# Tuning a helical minibinder against a CoA-binding domain

The target was a CoA-binding domain-containing protein, and the sequence used may represent a single domain of it. Its binding site was made mostly of loops, with contributions from neighboring helices and strands.

Target sequence: MPSNNPEQIRNLLTTINTIALVGASDKPSRPSHEVMAFLQGHGYRVIPVNPRLAGQLLLGETVYPDLASVPVSIDMVDLFLAPQLTDPVIDDAIRLGIGAVWLQIGVINEAGAARAEAHGTTVVMDRCPKQEIPRLGIPPRPGASTSNDKTAEEIR

Starting sequence of the 64-residue binder: SAFDKDLDKRMKYYAKLVKEGKLAKVIKEQEKHHKEVEKSGKYSDKEIQLVEDYMWMVLYLAKK

A model of the two together, with the target as the first chain:
């Protein structure tokens, strides 16, 4: 079970840039949509992941069907899924070497969190970055206002 | 609850269709169900999100 230590959360939110938001929604009133927009406004690159919406454009980003298909490095996964559905995504995050997994408010998976932490993954559980960022005074990411569409794509 | 029992029944039905190689039918029927649940006005945002989460599970597991 994650400690949710404020200093750990502060360090995480000040060091990451690219977030894969799993459970992305095209409905503006949904929490995952509001949080995606909030994180983008705070300077994070947010990659929406939803197999149903794959290939569509959501808040200016292409939607991908899974974590493995995302063409850029992911610093953190943000999970907007029912708790019983999170294990396959947590396991993909571990397998892909993603350093952090964030389970949203109400998303409790202690066994999955323990498994990720045993592999060195930082886990935050039952929290929302839209609440933590103002609460902890997290500054915007350094590139927030200078979007220029330069992509760091790796050659495969 | 009756809602939870309905979702469980749908999951079993979708699992059967996946075993029969009918993934495209599963996707279409789940998308139709999702739209019906949203348009009905009877369900909370949490319940509608759970229907969306089932779509995630069907598609994610079927791909694997």
């Amino acid at each position: 079970m994650p400690s949710n230590n404020p200093e750990q959360i502060r360090n995480l939110l000040t060091t990451i840039n690219t977030i894969a938001l799993v459970g992305a929604s095209d409905k503006p009133s949904r929490p995952s949509h509001e949080v995606m927009a909030f994180l983008q406004g705070h300077g994070y690159r947010v990659i929406p992941v939803n197999p149903r919406l794959a290939g569509q454009l959501l808040l200016g980003e292409t939607v991908y069907p899974d974590l493995a298909s995302v063409p850029v490095s992911i610093d953190m996964v943000d999970l907007f899924l029912a708790p019983q559905l999170t294990d396959p995504v947590i396991d993909d995050a571990i397998r892909l070497g993603i350093g952090a997994v964030w389970l949203q408010i109400g998303v409790i998976n202690e066994a999955g969190a323990a498994r990720a932490e045993a592999h060195g993954t930082t886990v935050v559980m039952d929290r929302c970055p839209k609440q933590e960022i103002p609460r902890l005074g997290i500054p915007p990411r350094p590139g927030a206002s200078t979007s220029n569409d330069k992509t760091a794509e790796e050659i495969r | 609850s009756a809602f939870d029992k309905d979702l469980d029944k749908r999951m079993k039905y979708y699992a059967k269709l996946v075993k029969e190689g009918k993934l495209a039918k599963v996707i279409k029927e789940q998308e139709k169900h999702h739209k019906e649940v949203e348009k009905s006005g009877k369900y909370s945002d949490k319940e509608i999100q759970l229907v969306e989460d089932y779509m995630w599970m069907v598609l994610y597991l079927a791909k694997k």

All statements about binding here, like all the structures, came from computation rather than measurement. Each step made one change to the parent sequence, meaning the best design up to that point, and was compared with it.

## Positions along helices 2 and 3

Step 1 made the change D53→N in binder helix 3. The starting design could not be placed reliably on the target, so the aspartate had no assignable partners. Predicted affinity for the variant went down. Its placement was also uncertain, leaving no structural explanation.

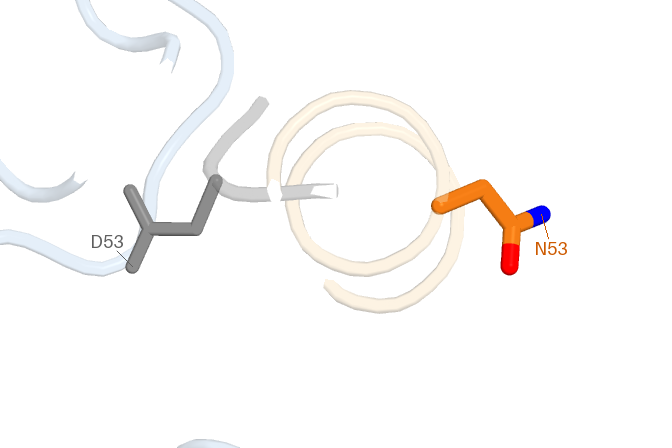
D53→N, with the parent overlaid on the variant's pose and no target residue near enough to draw; close-ups show the old side chain in gray, the new in orange and target residues in blue. Each close-up shows one of several predicted models, with close polar atoms joined by dashes; the text counts only contacts that most of the models share.

Step 2 tried E38→T in helix 2, where the glutamate's contacts were likewise unknown. The variant showed poorer predicted binding and still had no dependable pose. Threonine's branched side chain generally suits helices less well than glutamate, which may have contributed.

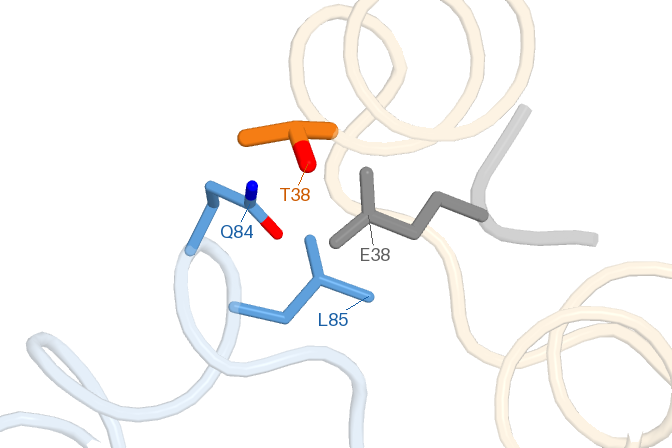
E38→T near target Q84 and L85, with the parent overlaid on the variant's pose.

In step 3, Q49→V replaced a polar helix 3 residue, again without known partners, with a small hydrophobic one. The computed consequence for complex formation was a loss. The docking remained too uncertain to say why, and the starting design stayed the parent.

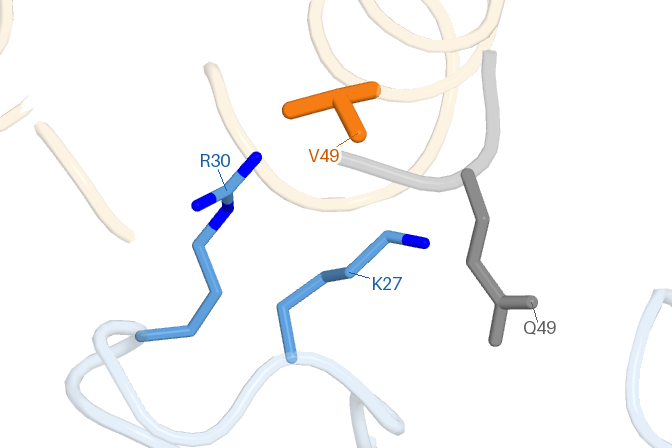
Q49→V near target K27 and R30, with the parent overlaid on the variant's pose.

Step 4, K39→N, removed a positive charge from helix 2 of the same uncertainly docked parent. In the prediction, it appeared to boost binding greatly, and it was carried forward. The binder now had a defined pose, yet N39 made no consistent contact with the target. The benefit was presumably indirect, perhaps through overall charge or local helix conformation.

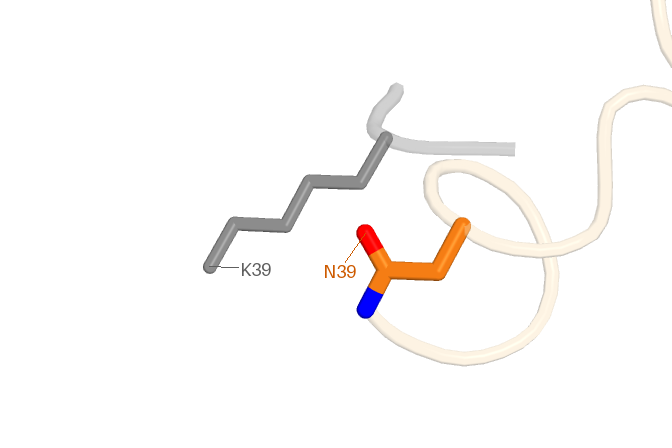
K39→N, with no target residue near enough to draw.

## The rim and center of the contact face

Step 5 tested D45→W in helix 3, where the aspartate lay against target R30 and formed a salt bridge with it. Modeling suggested that the binder roughly retained its affinity, and the change was not kept. The tryptophan rested on target R30 and P31, so added packing may have offset the lost charge pair.

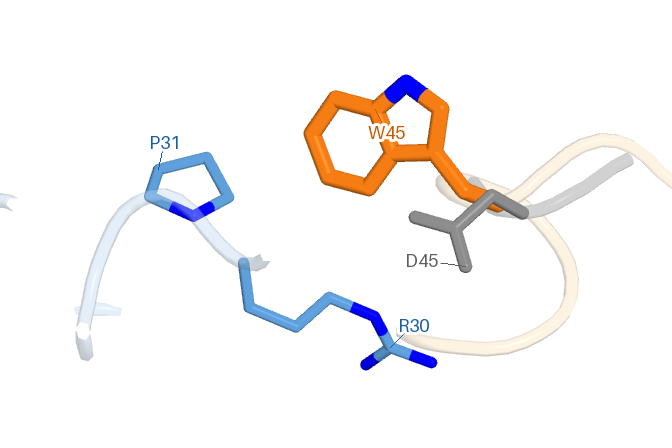
D45→W beside target R30 and P31.

Step 6, M57→F, altered a helix 3 methionine that nestled against target L85 and P88. Placed in the parent sequence, it shifted predicted binding unfavorably. The ring kept both partners, and binder E52 and Y60 gained contacts, but binder M11 lost target L85 and binder W56 lost target V49. A rigid ring probably fitted less easily than flexible methionine, nudging the rest of the interface.

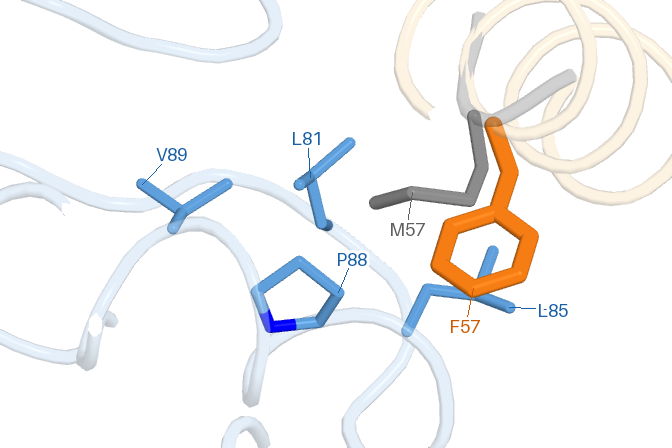
M57→F among target L81, L85, P88 and V89.

Step 7 made the change E31→N in helix 2, at a glutamate that only grazed target R52. Predicted affinity stayed about the same, and E31 was retained. The asparagine had no persistent partner, consistent with a peripheral position that contributed little.

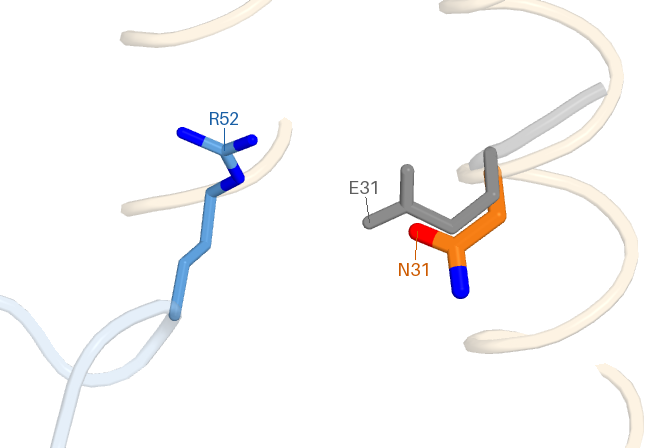
E31→N near target R52.

Step 8, D53→K, reversed the charge of a residue that now sat against target L81 and hydrogen-bonded to the backbone of target A82. The variant showed far poorer predicted binding and could no longer be docked reliably. A short side chain able to accept a backbone hydrogen bond probably suited this loop, whereas lysine is long and its charged tip can only donate.

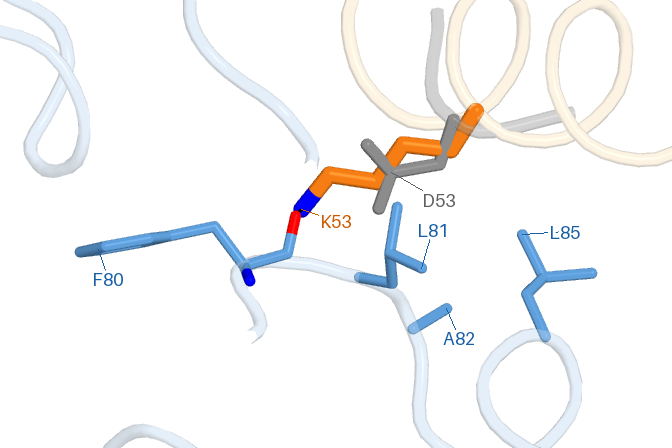
D53→K beside target F80, L81, A82 and L85.

Step 9 tried Y60→Q in helix 3. The tyrosine lay against target D66, V89 and D92 and hydrogen-bonded to D92. For complex formation, the computed result was a large loss. Glutamine merely brushed target P51 and P65. Binder M11 and L61 lost packing and binder W56 lost a hydrogen bond, although binder E52 gained a salt bridge to target R52. Tyrosine likely anchored this region by combining a broad ring with a well-placed hydroxyl.

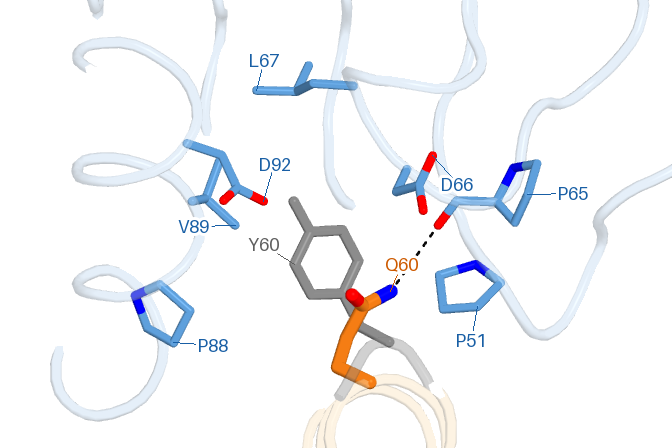
Y60→Q with target residues including P51, P65, D66, V89 and D92.

Step 10, L59→F, enlarged the adjacent leucine, which leaned on target P51 and R52. In the model, this appeared to compromise binding. Phenylalanine reached the same partners, while binder D45 lost its packing against target R30. The extra bulk found nothing new to touch, but the contacts did not clearly explain the decline.

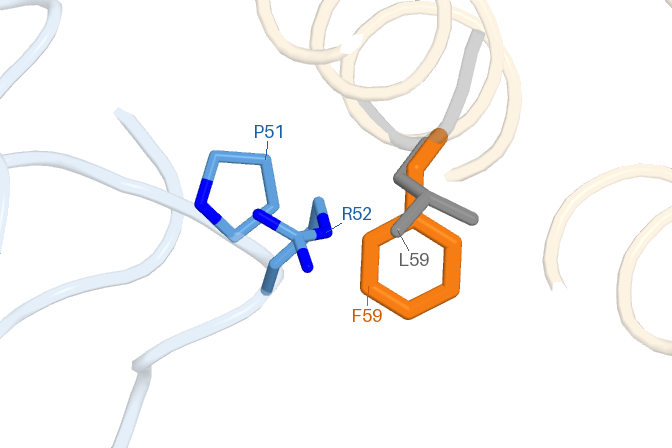
L59→F against target P51 and R52.

## The charged flanks and helix 1

Step 11 made the change K63→R in helix 3, where the lysine rested on target P65. Modeling suggested that the binder gained affinity, and R63 joined N39 in the parent sequence. Arginine kept that contact and added packing and a salt bridge with target D66, while binder D45 stopped packing against target R30. Its broad, flat tip may have fitted this edge better than lysine's, though the gain need not have come from the salt bridge itself.

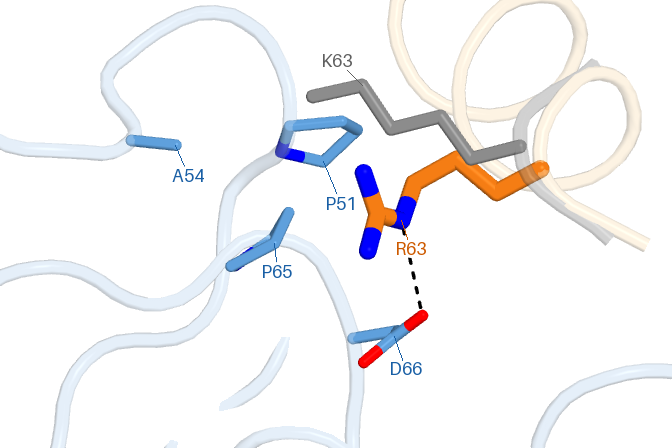
K63→R near target P51, A54, P65 and D66.

Step 12, E52→M, removed a helix 3 carboxylate that formed salt bridges with target K27 and R30. In the parent sequence, it caused a large unfavorable shift in predicted binding. Methionine found no stable partner. Binder D45 also lost its salt bridge to target R30, and binder Q49 and M55 came away from target R30 and R52, respectively. The glutamate probably held this basic loop against the helix, supporting its neighbors' contacts too.

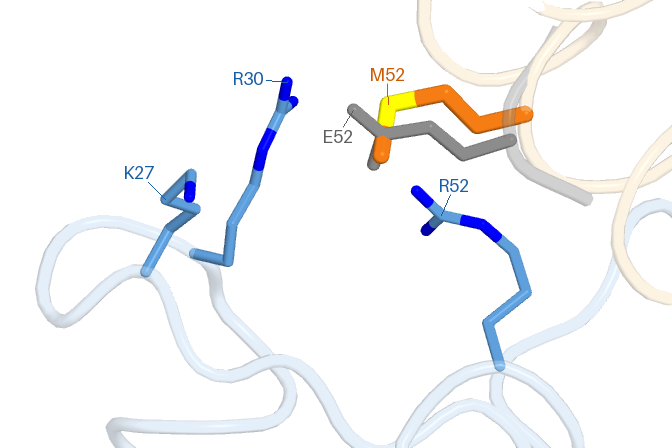
E52→M with target K27, R30 and R52.

Step 13 tested M11→I in helix 1, where the methionine reached across to target L85. Predicted affinity went down. Isoleucine hardly met that leucine, and binder W56 lost its packing with target V49. The shorter, branched side chain likely lacked the necessary reach.

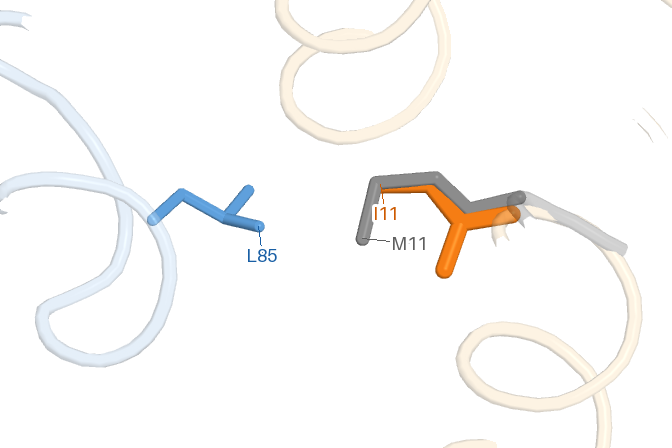
M11→I beside target L85.

Step 14, K64→Q, neutralized the side chain of the binder's C-terminal residue, which formed a salt bridge with target D92 but also lay near the positive target R95. The variant showed essentially unchanged predicted binding and was set aside. Glutamine hydrogen-bonded to target D92, so weaker attraction may have been balanced by relief from repulsion.

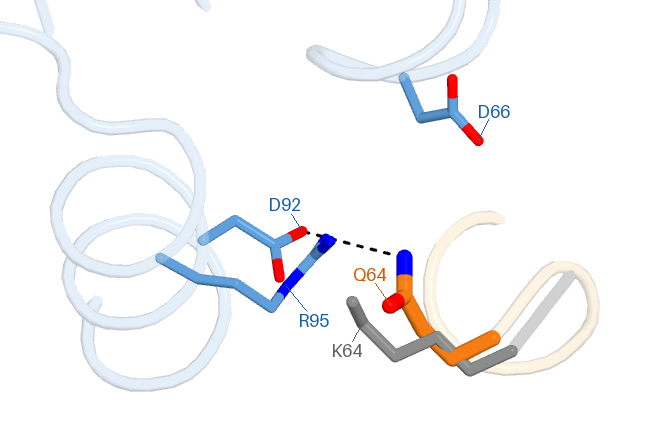
K64→Q near target D66, D92 and R95.

Step 15 replaced the same lysine, between target D92 and R95, with a nonpolar residue through K64→L. This made no appreciable difference to computed complex formation, and K64 stayed. Leucine only skimmed target D92, suggesting that a polar contact from this position brought little net benefit.

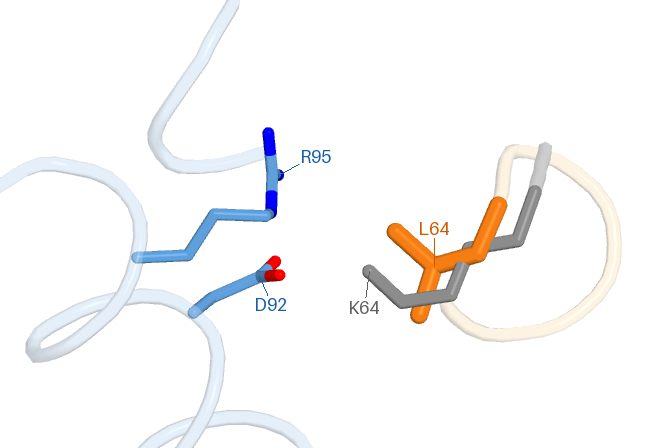
K64→L near target D92 and R95.

## Along the face of helix 3

Step 16, M57→Y, returned to the methionine lying against target L85 and P88. By the calculation, the change appeared to weaken binding. Tyrosine kept both contacts, while binder Y60 gained target P88 and binder W56 lost its packing with target V49. Both shifts had also followed phenylalanine, which pointed to the ring's shape, more than the hydroxyl, as the likely problem.

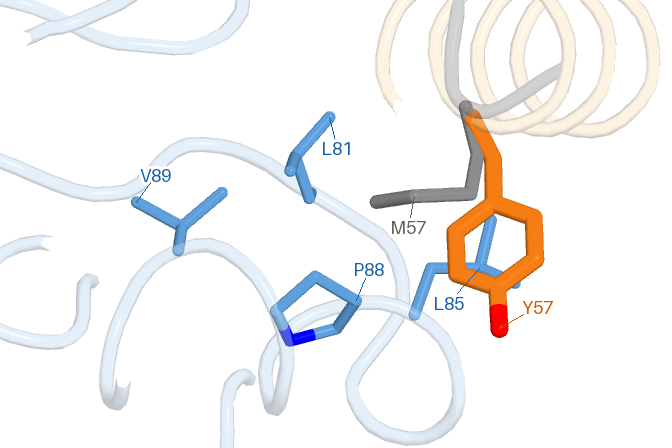
M57→Y among target L81, L85, P88 and V89.

Step 17 tried W56→F at the center of the interface. The tryptophan touched target V22, V49, N50, P51, L81 and V89 and hydrogen-bonded to the V49 backbone. Modeling suggested that the binder gained affinity, and F56 entered the parent sequence. Phenylalanine gave up the hydrogen bond and the contacts with target V49 and V89, kept the others and reached target G23. Binder D45, E52 and Y60 gained packing with target R30, R52 and P51, respectively. The smaller ring may have let the whole helix seat better, a reminder to look beyond the changed residue's own contacts.

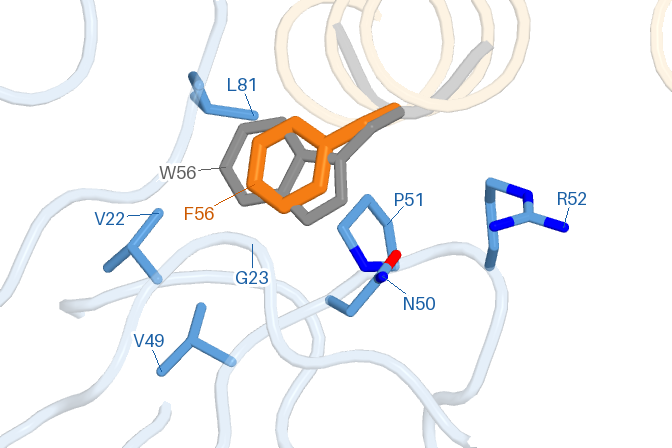
W56→F among target V22, G23, V49, N50, P51, R52 and L81.

Step 18, R63→L, replaced the arginine that lay on target P65 and D66 and paired with the latter's charge. In the parent sequence, it left predicted binding about where it was, and R63 was retained. Leucine made only glancing contact with target P51 and P65. The salt bridge thus seemed dispensable, at least with F56 present, and contacts alone did not explain arginine's earlier advantage over lysine.

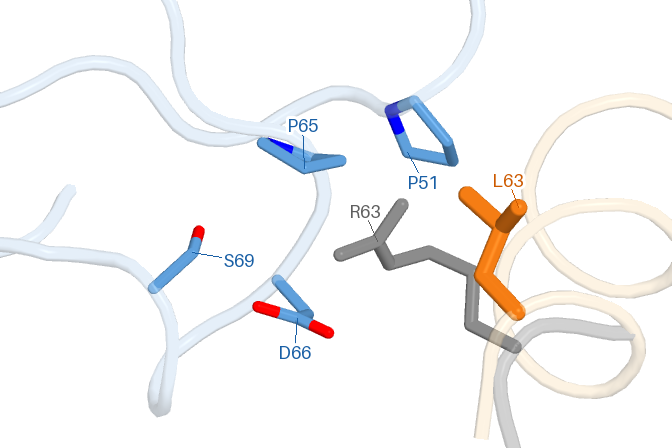
R63→L near target P51, P65, D66 and S69.

Step 19 repeated D53→N, this time with the aspartate seated against target L81 and bonded to the backbone of target A82. Predicted affinity stayed about the same, so D53 remained. Asparagine preserved both interactions, suggesting that size and hydrogen bonding mattered more than negative charge. The same change had fared worse in the uncertainly docked starting design, so an outcome in one parent need not hold in another.

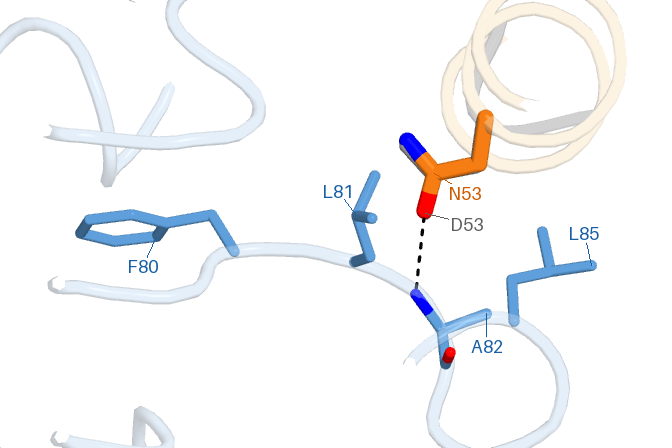
D53→N beside target F80, L81, A82 and L85.

## The interface as a whole

The best design was K39→N/W56→F/K63→R. It had a confidently modeled interface and far better predicted binding than the start.

Final sequence: SAFDKDLDKRMKYYAKLVKEGKLAKVIKEQEKHHKEVENSGKYSDKEIQLVEDYMFMVLYLARK

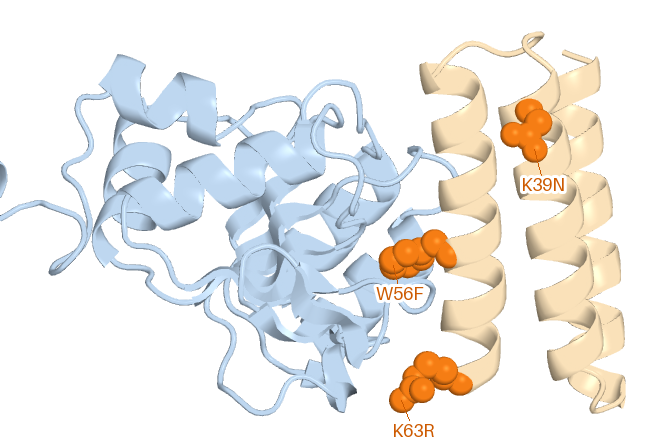
The final complex, with the target in pale blue, the binder in pale orange and the side chains that differ from the start as orange spheres.

The predictions favored a binder that met this target mainly through one helix with a closely fitted hydrophobic center. On the binder, that meant phenylalanine over tryptophan at 56, leucine at 59 against target P51 and R52, and flexible methionines at 11 and 57 against target L85.

Around that center, they favored a glutamate at binder position 52 for target K27 and R30, a short hydrogen-bond acceptor at 53 for the target A82 backbone, and a tyrosine at 60 reaching target V89 and D92. Away from the contact face, asparagine was strongly preferred to lysine at binder position 39. Binder positions 31, 45 and 64 tolerated the changes tried, and at 63 arginine outranked lysine while leucine roughly matched arginine.

The binder changes to avoid, according to the predictions, were aromatic rings at 57 or 59, a shorter branched residue at 11 and, above all, lysine at 53, methionine in place of the acid at 52, or glutamine in place of the tyrosine at 60.